# Tuning a minibinder against a Vgr protein

Our target was the Gp5/Type VI secretion system Vgr protein OB-fold domain-containing protein from Enterobacterales.

Target sequence: MNTLANIQEIARALRNMIRTGLVVETDLNAGRCRVQTGGMCTDWLQWLTHRAGRSRTWWAPSVGEQVLILAVGGELDTAFVLPGIYSGDNPAPSASADALHIRFPDGAVIEC

Starting binder: SLLGEYSRLVPQAADFIQRLRGQPEALGRYAQELMGVKDAYDQAVADESEPGLRRVARRFRGTVDRMRRAAS

Backbone model:
Amino acid sequence: MNTLANIQEIARALRNMIRTGLVVETDLNAGRCRVQTGGMCTDWLQWLTHRAGRSRTWWAPSVGEQVLILAVGGELDTAFVLPGIYSGDNPAPSASADALHIRFPDGAVIEC
Amino acid sequence: SLLGEYSRLVPQAADFIQRLRGQPEALGRYAQELMGVKDAYDQAVADESEPGLRRVARRFRGTVDRMRRAAS
């Protein structure tokens, strides 16, 4: 039994199953994006949206947005993207516990 | 064994991630929990702490069990 090899395999599997990254490119016609993660860049991945049936939503991730990449069995080719995580470049736009707040790139805000 | 438990939990978590694709809010919460497990695992390995690895395993199993229930 090689205990160090087992420890390293587990660490690699955990890392590959869930990663963070930054959106570097979008294909708005295809509804896909590419994500920079750990010194590499993914192929074109789907992003999750709130509704994806006959009723469905469209809110594309932005270039530079921090996201999660969820990879089944460690395969980035079939991974999908969960937008978005606040970051230093794109911080939380509000500290309100009670409001829904949406900020658009031009600075427009919807709040209620 | 302890490392054997981790080796079994990882593919279970991956399976439940796939099955929860239609529940993005739940999947987001569990993904964040799993990020915490990953970080705690790395810390316990860096600390060479068997008790740390045991604590992380219990945490990981708890998350996987909740994911299983949500995916059912």

Every structure and binding outcome here was predicted by computer, and none was measured.

## 1. L34R/K38Q

We began in the binder's second helix, where L34 rested against target I18 and K38 against target L14. With L34R/K38Q present, the predicted hold loosened sharply. No reliable complex emerged, though placing a charged arginine against isoleucine was a plausible cost.

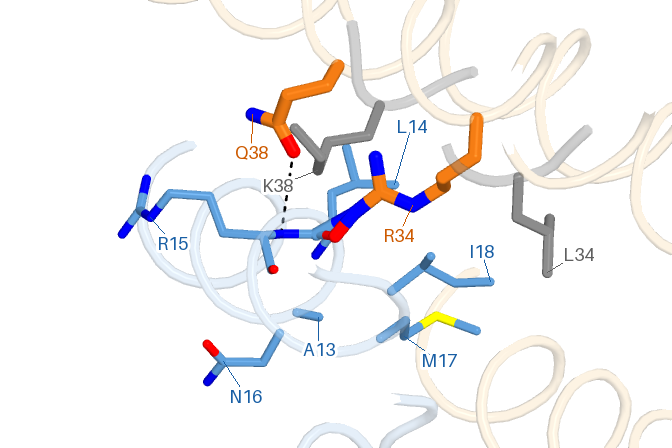
L34R/K38Q near target L14 and I18, with old side chains gray, new ones orange and target residues blue. The close-ups each come from a single predicted structure, whose polar contacts are dashed; the text follows the consensus of the predictions, so the two can differ.

## 2. V10A/K38R

Binder V10, in the first helix, touched target A13 and L14, sharing the latter with binder K38. Against the working design, still our starting sequence, V10A/K38R was computed to be far worse. Its placement was uncertain, so we could not tell whether lost packing or the bulkier arginine mattered.

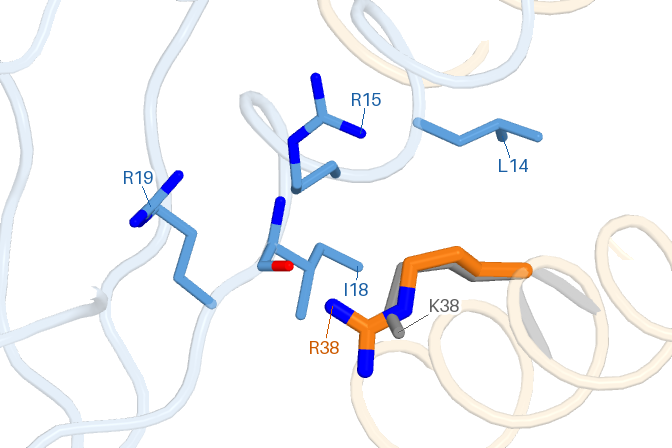
K38R laid onto the earlier pose, near target L14 and R15.

## 3. R21K/L34K

The binder's loop residue R21 leaned on target F80, and its L34 on target I18. When both became lysine, predicted affinity fell steeply. There was no dependable pose, but charge at position 34 was again a suspect.

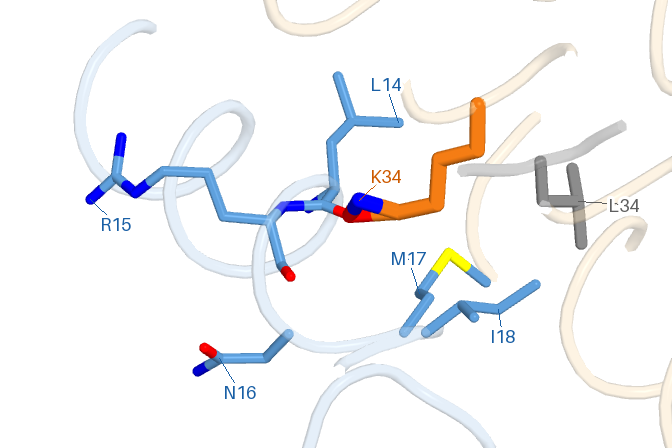
L34K beside target M17 and I18.

## 4. A14V/A31L

Here two binder alanines grew: A14, which grazed target M17 and V72, and A31, which grazed target I18, L68 and L70. The pair underperformed the working design by a wide predicted margin. The binder found no convincing position, perhaps because those spaces were too tight for branched side chains.

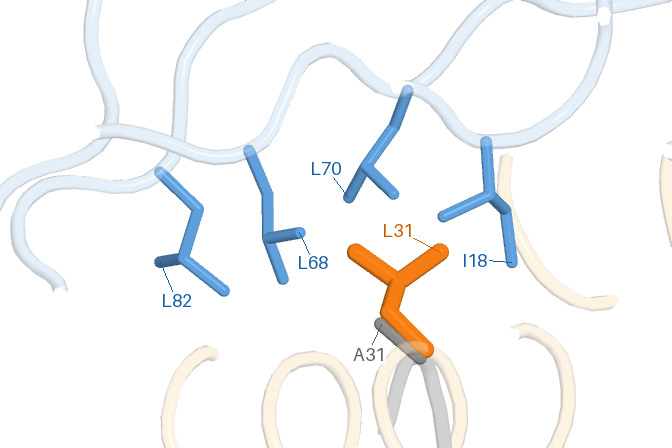
A31L laid onto the earlier pose, among target I18, L68 and L70.

## 5. A14G/L34N

Binder A14, at the edge of target M17 and V72, now shrank, while binder L34, on target I18, turned polar. With both mutations present, the modelled grip weakened greatly. No clear pose remained. Glycine can destabilize a helix and asparagine suits an oily surface poorly, so either could have contributed.

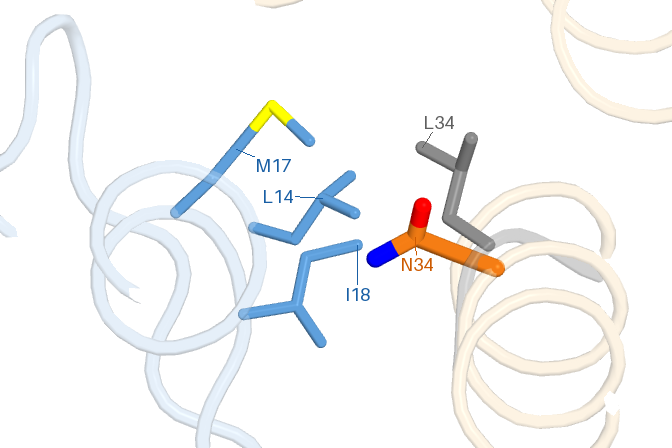
L34N laid onto the earlier pose, near target L14, M17 and I18.

## 6. K38A/D42E

Along the binder's second helix, K38 lay against target L14, and D42 hardly reached target A11. Compared with the working design, K38A/D42E was predicted to be better, and both mutations were carried forward.

Alanine kept the contact with target L14, binder E42 formed a salt bridge with target R15, and binder A31 settled against target I18. Glutamate's extra carbon probably supplied the reach, while removing lysine may have eased crowding or repulsion near that arginine. We could not divide the credit.

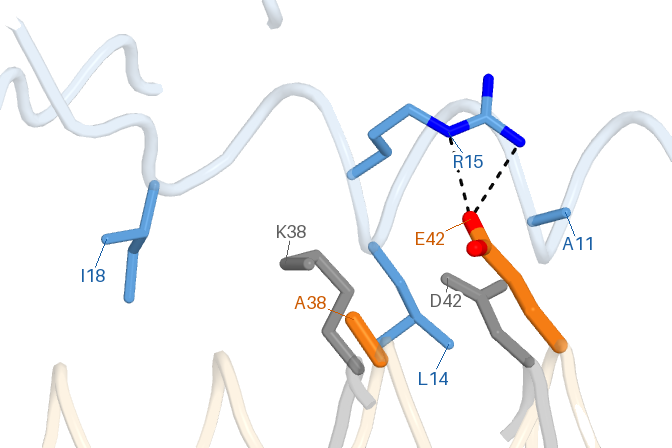
K38A/D42E facing target A11, L14 and R15.

## 7. L3A/M35L

Binder L3, early in the first helix, covered target I7 and I10, while binder M35 met target I18 and L68. When L3A/M35L went in, expected affinity fell. The alanine only brushed target I10, and the leucine kept target I18 but lost L68, suggesting a cost from reduced hydrophobic contact.

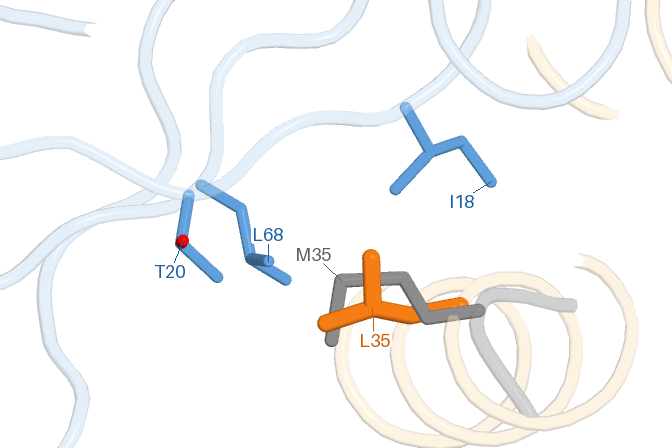
M35L near target I18, T20 and L68.

## 8. V10I/Y41R

Binder V10 sat by target A13 and L14. Binder Y41 lay across target I10, A11 and L14 and hydrogen-bonded to the backbone of I7. In the predictions, V10I/Y41R trailed the working design badly. Without a trustworthy pose, we could only suspect that arginine replaced the aromatic ring poorly, or that isoleucine crowded its neighbors.

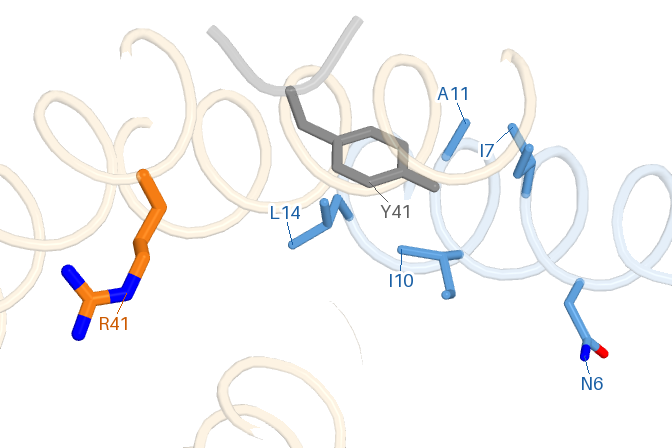
Y41R laid onto the earlier pose, near target I7, I10 and L14.

## 9. Q18H/R21H

Around the end of the binder's first helix, Q18 touched target V72 and R21 touched target F80. With histidine at both positions, the computed hold slackened severely. No reliable contacts were available to explain why.

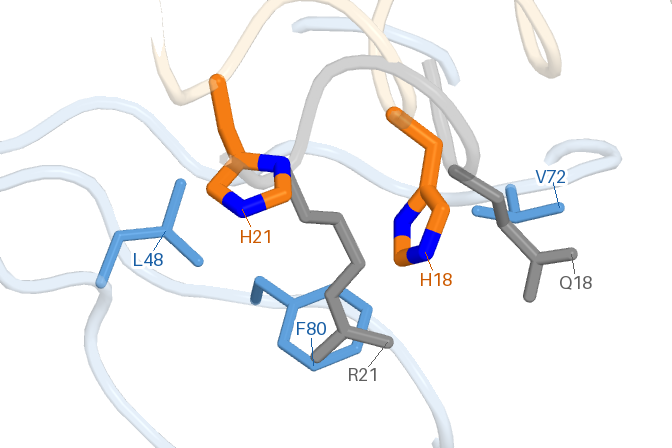
Q18H/R21H near target L48, V72 and F80.

## 10. R21E/L27R

Binder R21 and L27 shared target F80, and the leucine also reached target L70. Set beside the working design, R21E/L27R was predicted to be much worse. The pose was unresolved, but trading leucine for a charge on this hydrophobic patch was a likely liability.

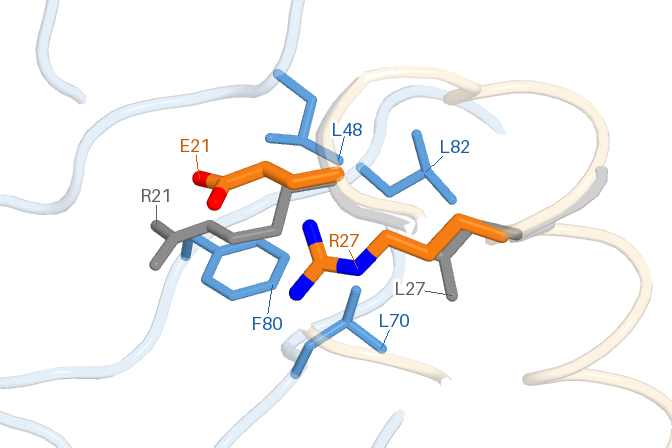
R21E/L27R laid onto the earlier pose, around target L70 and F80.

## 11. A31V/Y41K

Binder A31 now rested on target I18, while binder Y41 spanned the target helix from I7 to L14. When A31V/Y41K was introduced, modelled affinity dropped sharply. No credible arrangement emerged. This pair repeated two earlier suspects: more bulk at 31, and a charge replacing the ring at 41.

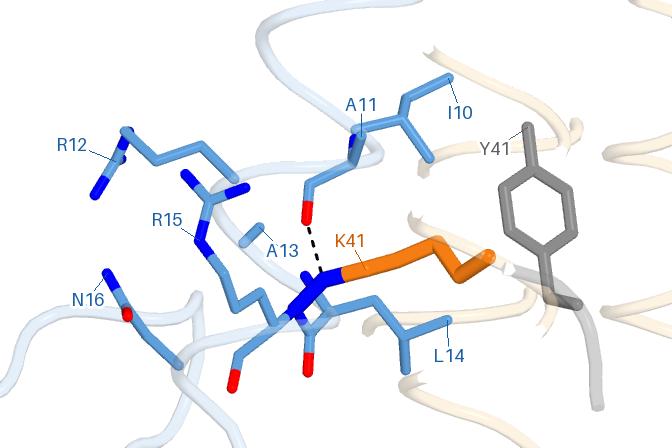
Y41K beside target I10, A11 and L14.

## 12. Y6A/E25D

Binder Y6 pressed against target I10, and binder E25, near the start of the second helix, only skimmed target H50. Y6A/E25D outperformed the working design by a large predicted margin and took its place.

The shorter D25 hydrogen-bonded to target H50 and nestled against it, while A6 scarcely touched target I10. Packing also shifted between the binder's helices. In the first, L3, V10 and A13 lost target I10, L14 and M17, respectively. In the second, V37, A38 and Y41 gained target L14, A11 and I7. Removing the ring may have let the second helix sit closer, though neither mutation was tried alone.

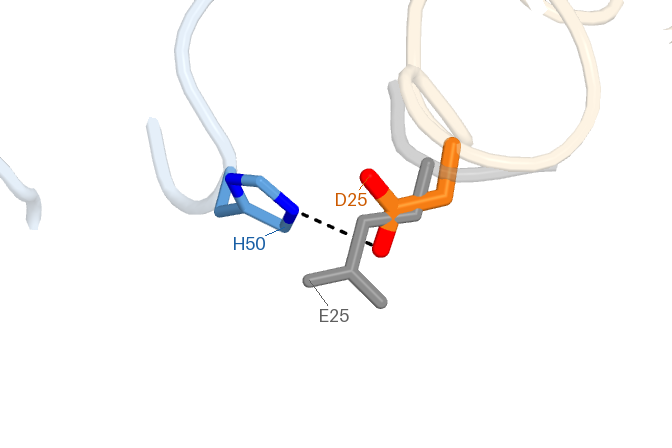
E25D beside target H50.

## 13. A6F/I17M

Binder A6 was just within reach of target I10, and binder I17 fitted against target I18, L70 and V72. With A6F/I17M present, the expected hold became far looser.

Phenylalanine restored packing on target I10, while methionine touched target M17 and I18 but gave up L70 and V72. The first helix's lost contacts returned, but binder V37, A38 and V45 let go of target L14, A11 and L4, respectively. This partial reversal suggested that seating the second helix mattered more.

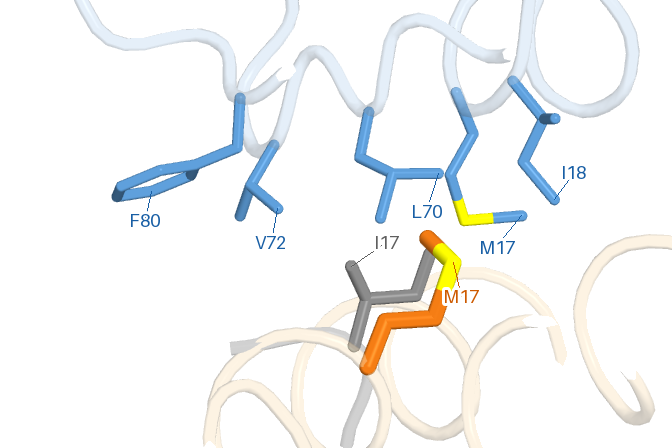
I17M among target M17, I18, L70 and V72.

## 14. S7Y/F60Y

Binder S7 lightly touched target I10, and F60, in the binder's third helix, met target L14. Relative to the working design, the double tyrosine variant was computed to be far worse. Its position was unclear, leaving crowding at 7 and a buried hydroxyl at 60 as possible causes.

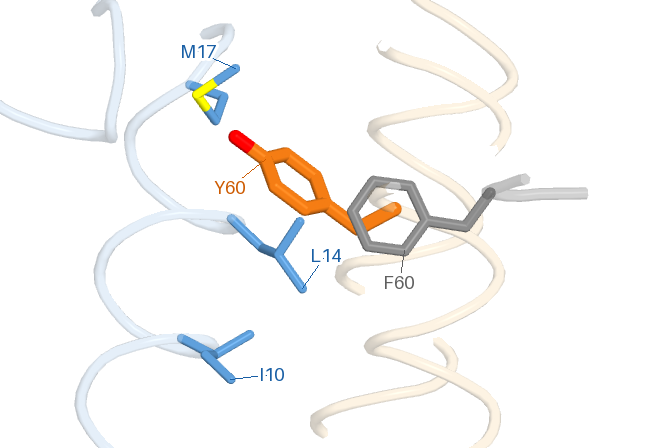
F60Y near target I10, L14 and M17.

## 15. M35L/G52A

Binder M35 by now contacted target I18, T20 and L68, while G52, in the binder's third helix, had no lasting target contact. When M35L/G52A went in, predicted affinity held about level, and the working design stayed unchanged.

Leucine kept only target I18, A52 remained off the interface, and binder E42 lost its packing against target R15. This tolerance pointed toward L3A as the cost in round 7, although the background and partner mutation differed.

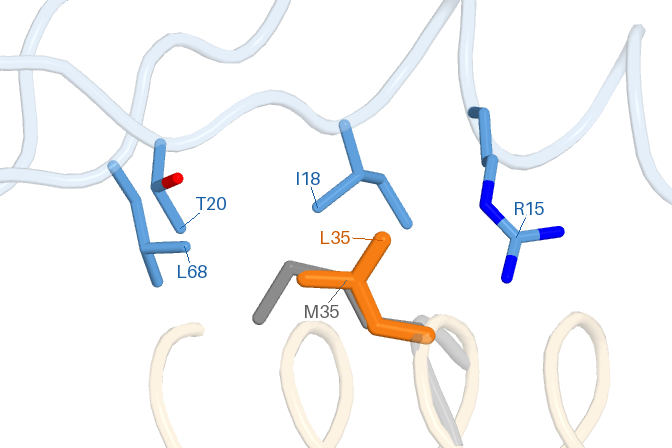
M35L with target R15, I18, T20 and L68.

## 16. Q18F/R21V

Binder Q18 and R21, still on target V72 and F80, both became hydrophobic. The variant fell far short of the working design in the predictions.

Phenylalanine kept target V72, and valine touched target L82 instead of F80. Binder I17 traded target V72 for M17, while target H50 lost both its packing with binder P24 and its hydrogen bond to binder D25. The oilier pair apparently unsettled this end of the interface.

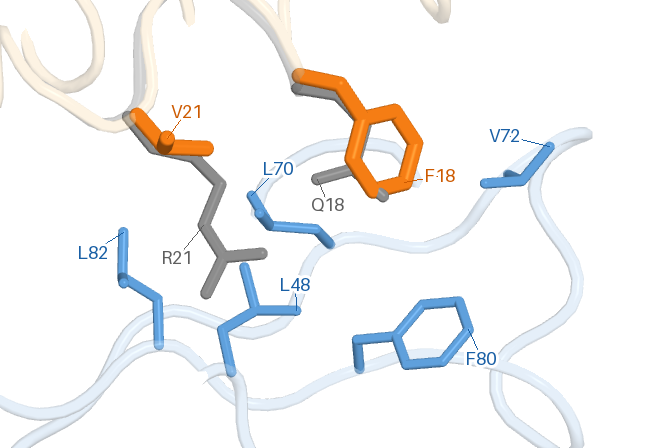
Q18F/R21V near target V72, F80 and L82, with the old binder laid onto the new pose.

## 17. Q32Y/A38E

Binder Q32 grazed target L68, and binder A38 was tucked against target A11, L14 and R15. With Q32Y/A38E present, the predicted grip weakened drastically.

Glutamate kept those neighbors and even added a salt bridge to target R15, while tyrosine made no steady contact. However, binder D25 lost its hydrogen bond to target H50, and binder L27 and M35 lost target F80 and L68. The added bulk may have shifted the binder, costing more than a salt bridge could repay.

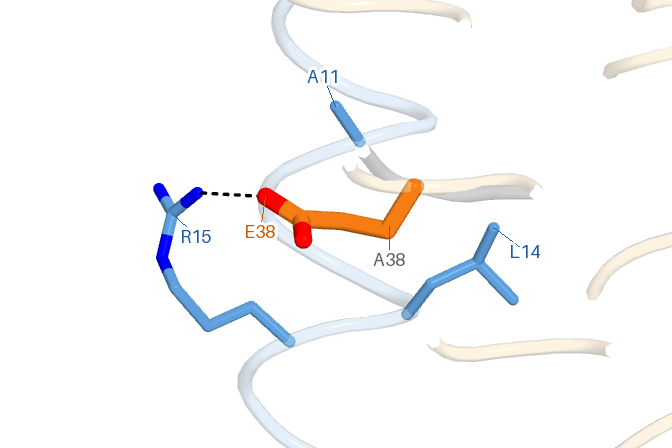
A38E facing target A11, L14 and R15.

## What this target wanted

The best design carried Y6A/E25D/K38A/D42E and was predicted to be far better than the start, with a confidently modelled interface.

Final binder: SLLGEASRLVPQAADFIQRLRGQPDALGRYAQELMGVADAYEQAVADESEPGLRRVARRFRGTVDRMRRAAS

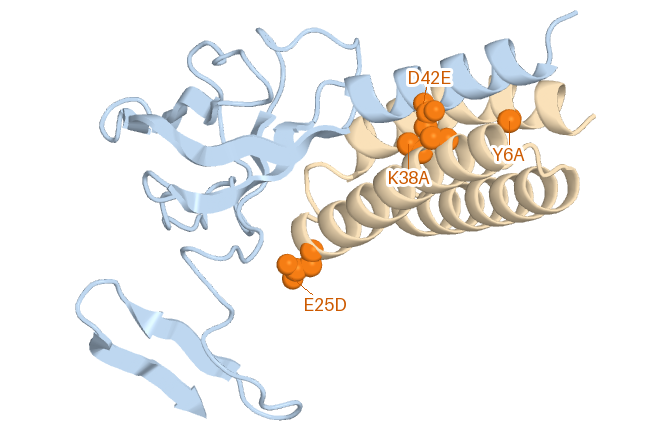
The final complex, with the target pale blue, the binder pale orange and the Y6A/E25D/K38A/D42E side chains as orange spheres.

The predictions favored a broad hydrophobic face, carried mostly by the binder's second helix. Binder L3, V37, Y41, V45 and F60 covered the target helix around I7, I10 and L14. Binder I17, L27, A31, L34 and M35 covered the strand surface around target I18, L68, L70 and F80, with leucine apparently tolerated at 35.

Around that face, they favored polar groups of suitable reach: binder D25 for target H50, and binder D39 and E42 for target R15. They also favored small residues at binder positions 6 and 38, and keeping Q18 and R21.

They disfavored charged or polar replacements at binder positions 27, 34 and 41, and extra bulk at 7 and 31. Because mutations always came in pairs, these preferences remained inferences. More broadly, even an attractive new contact could accompany weaker predicted binding when contacts elsewhere slipped.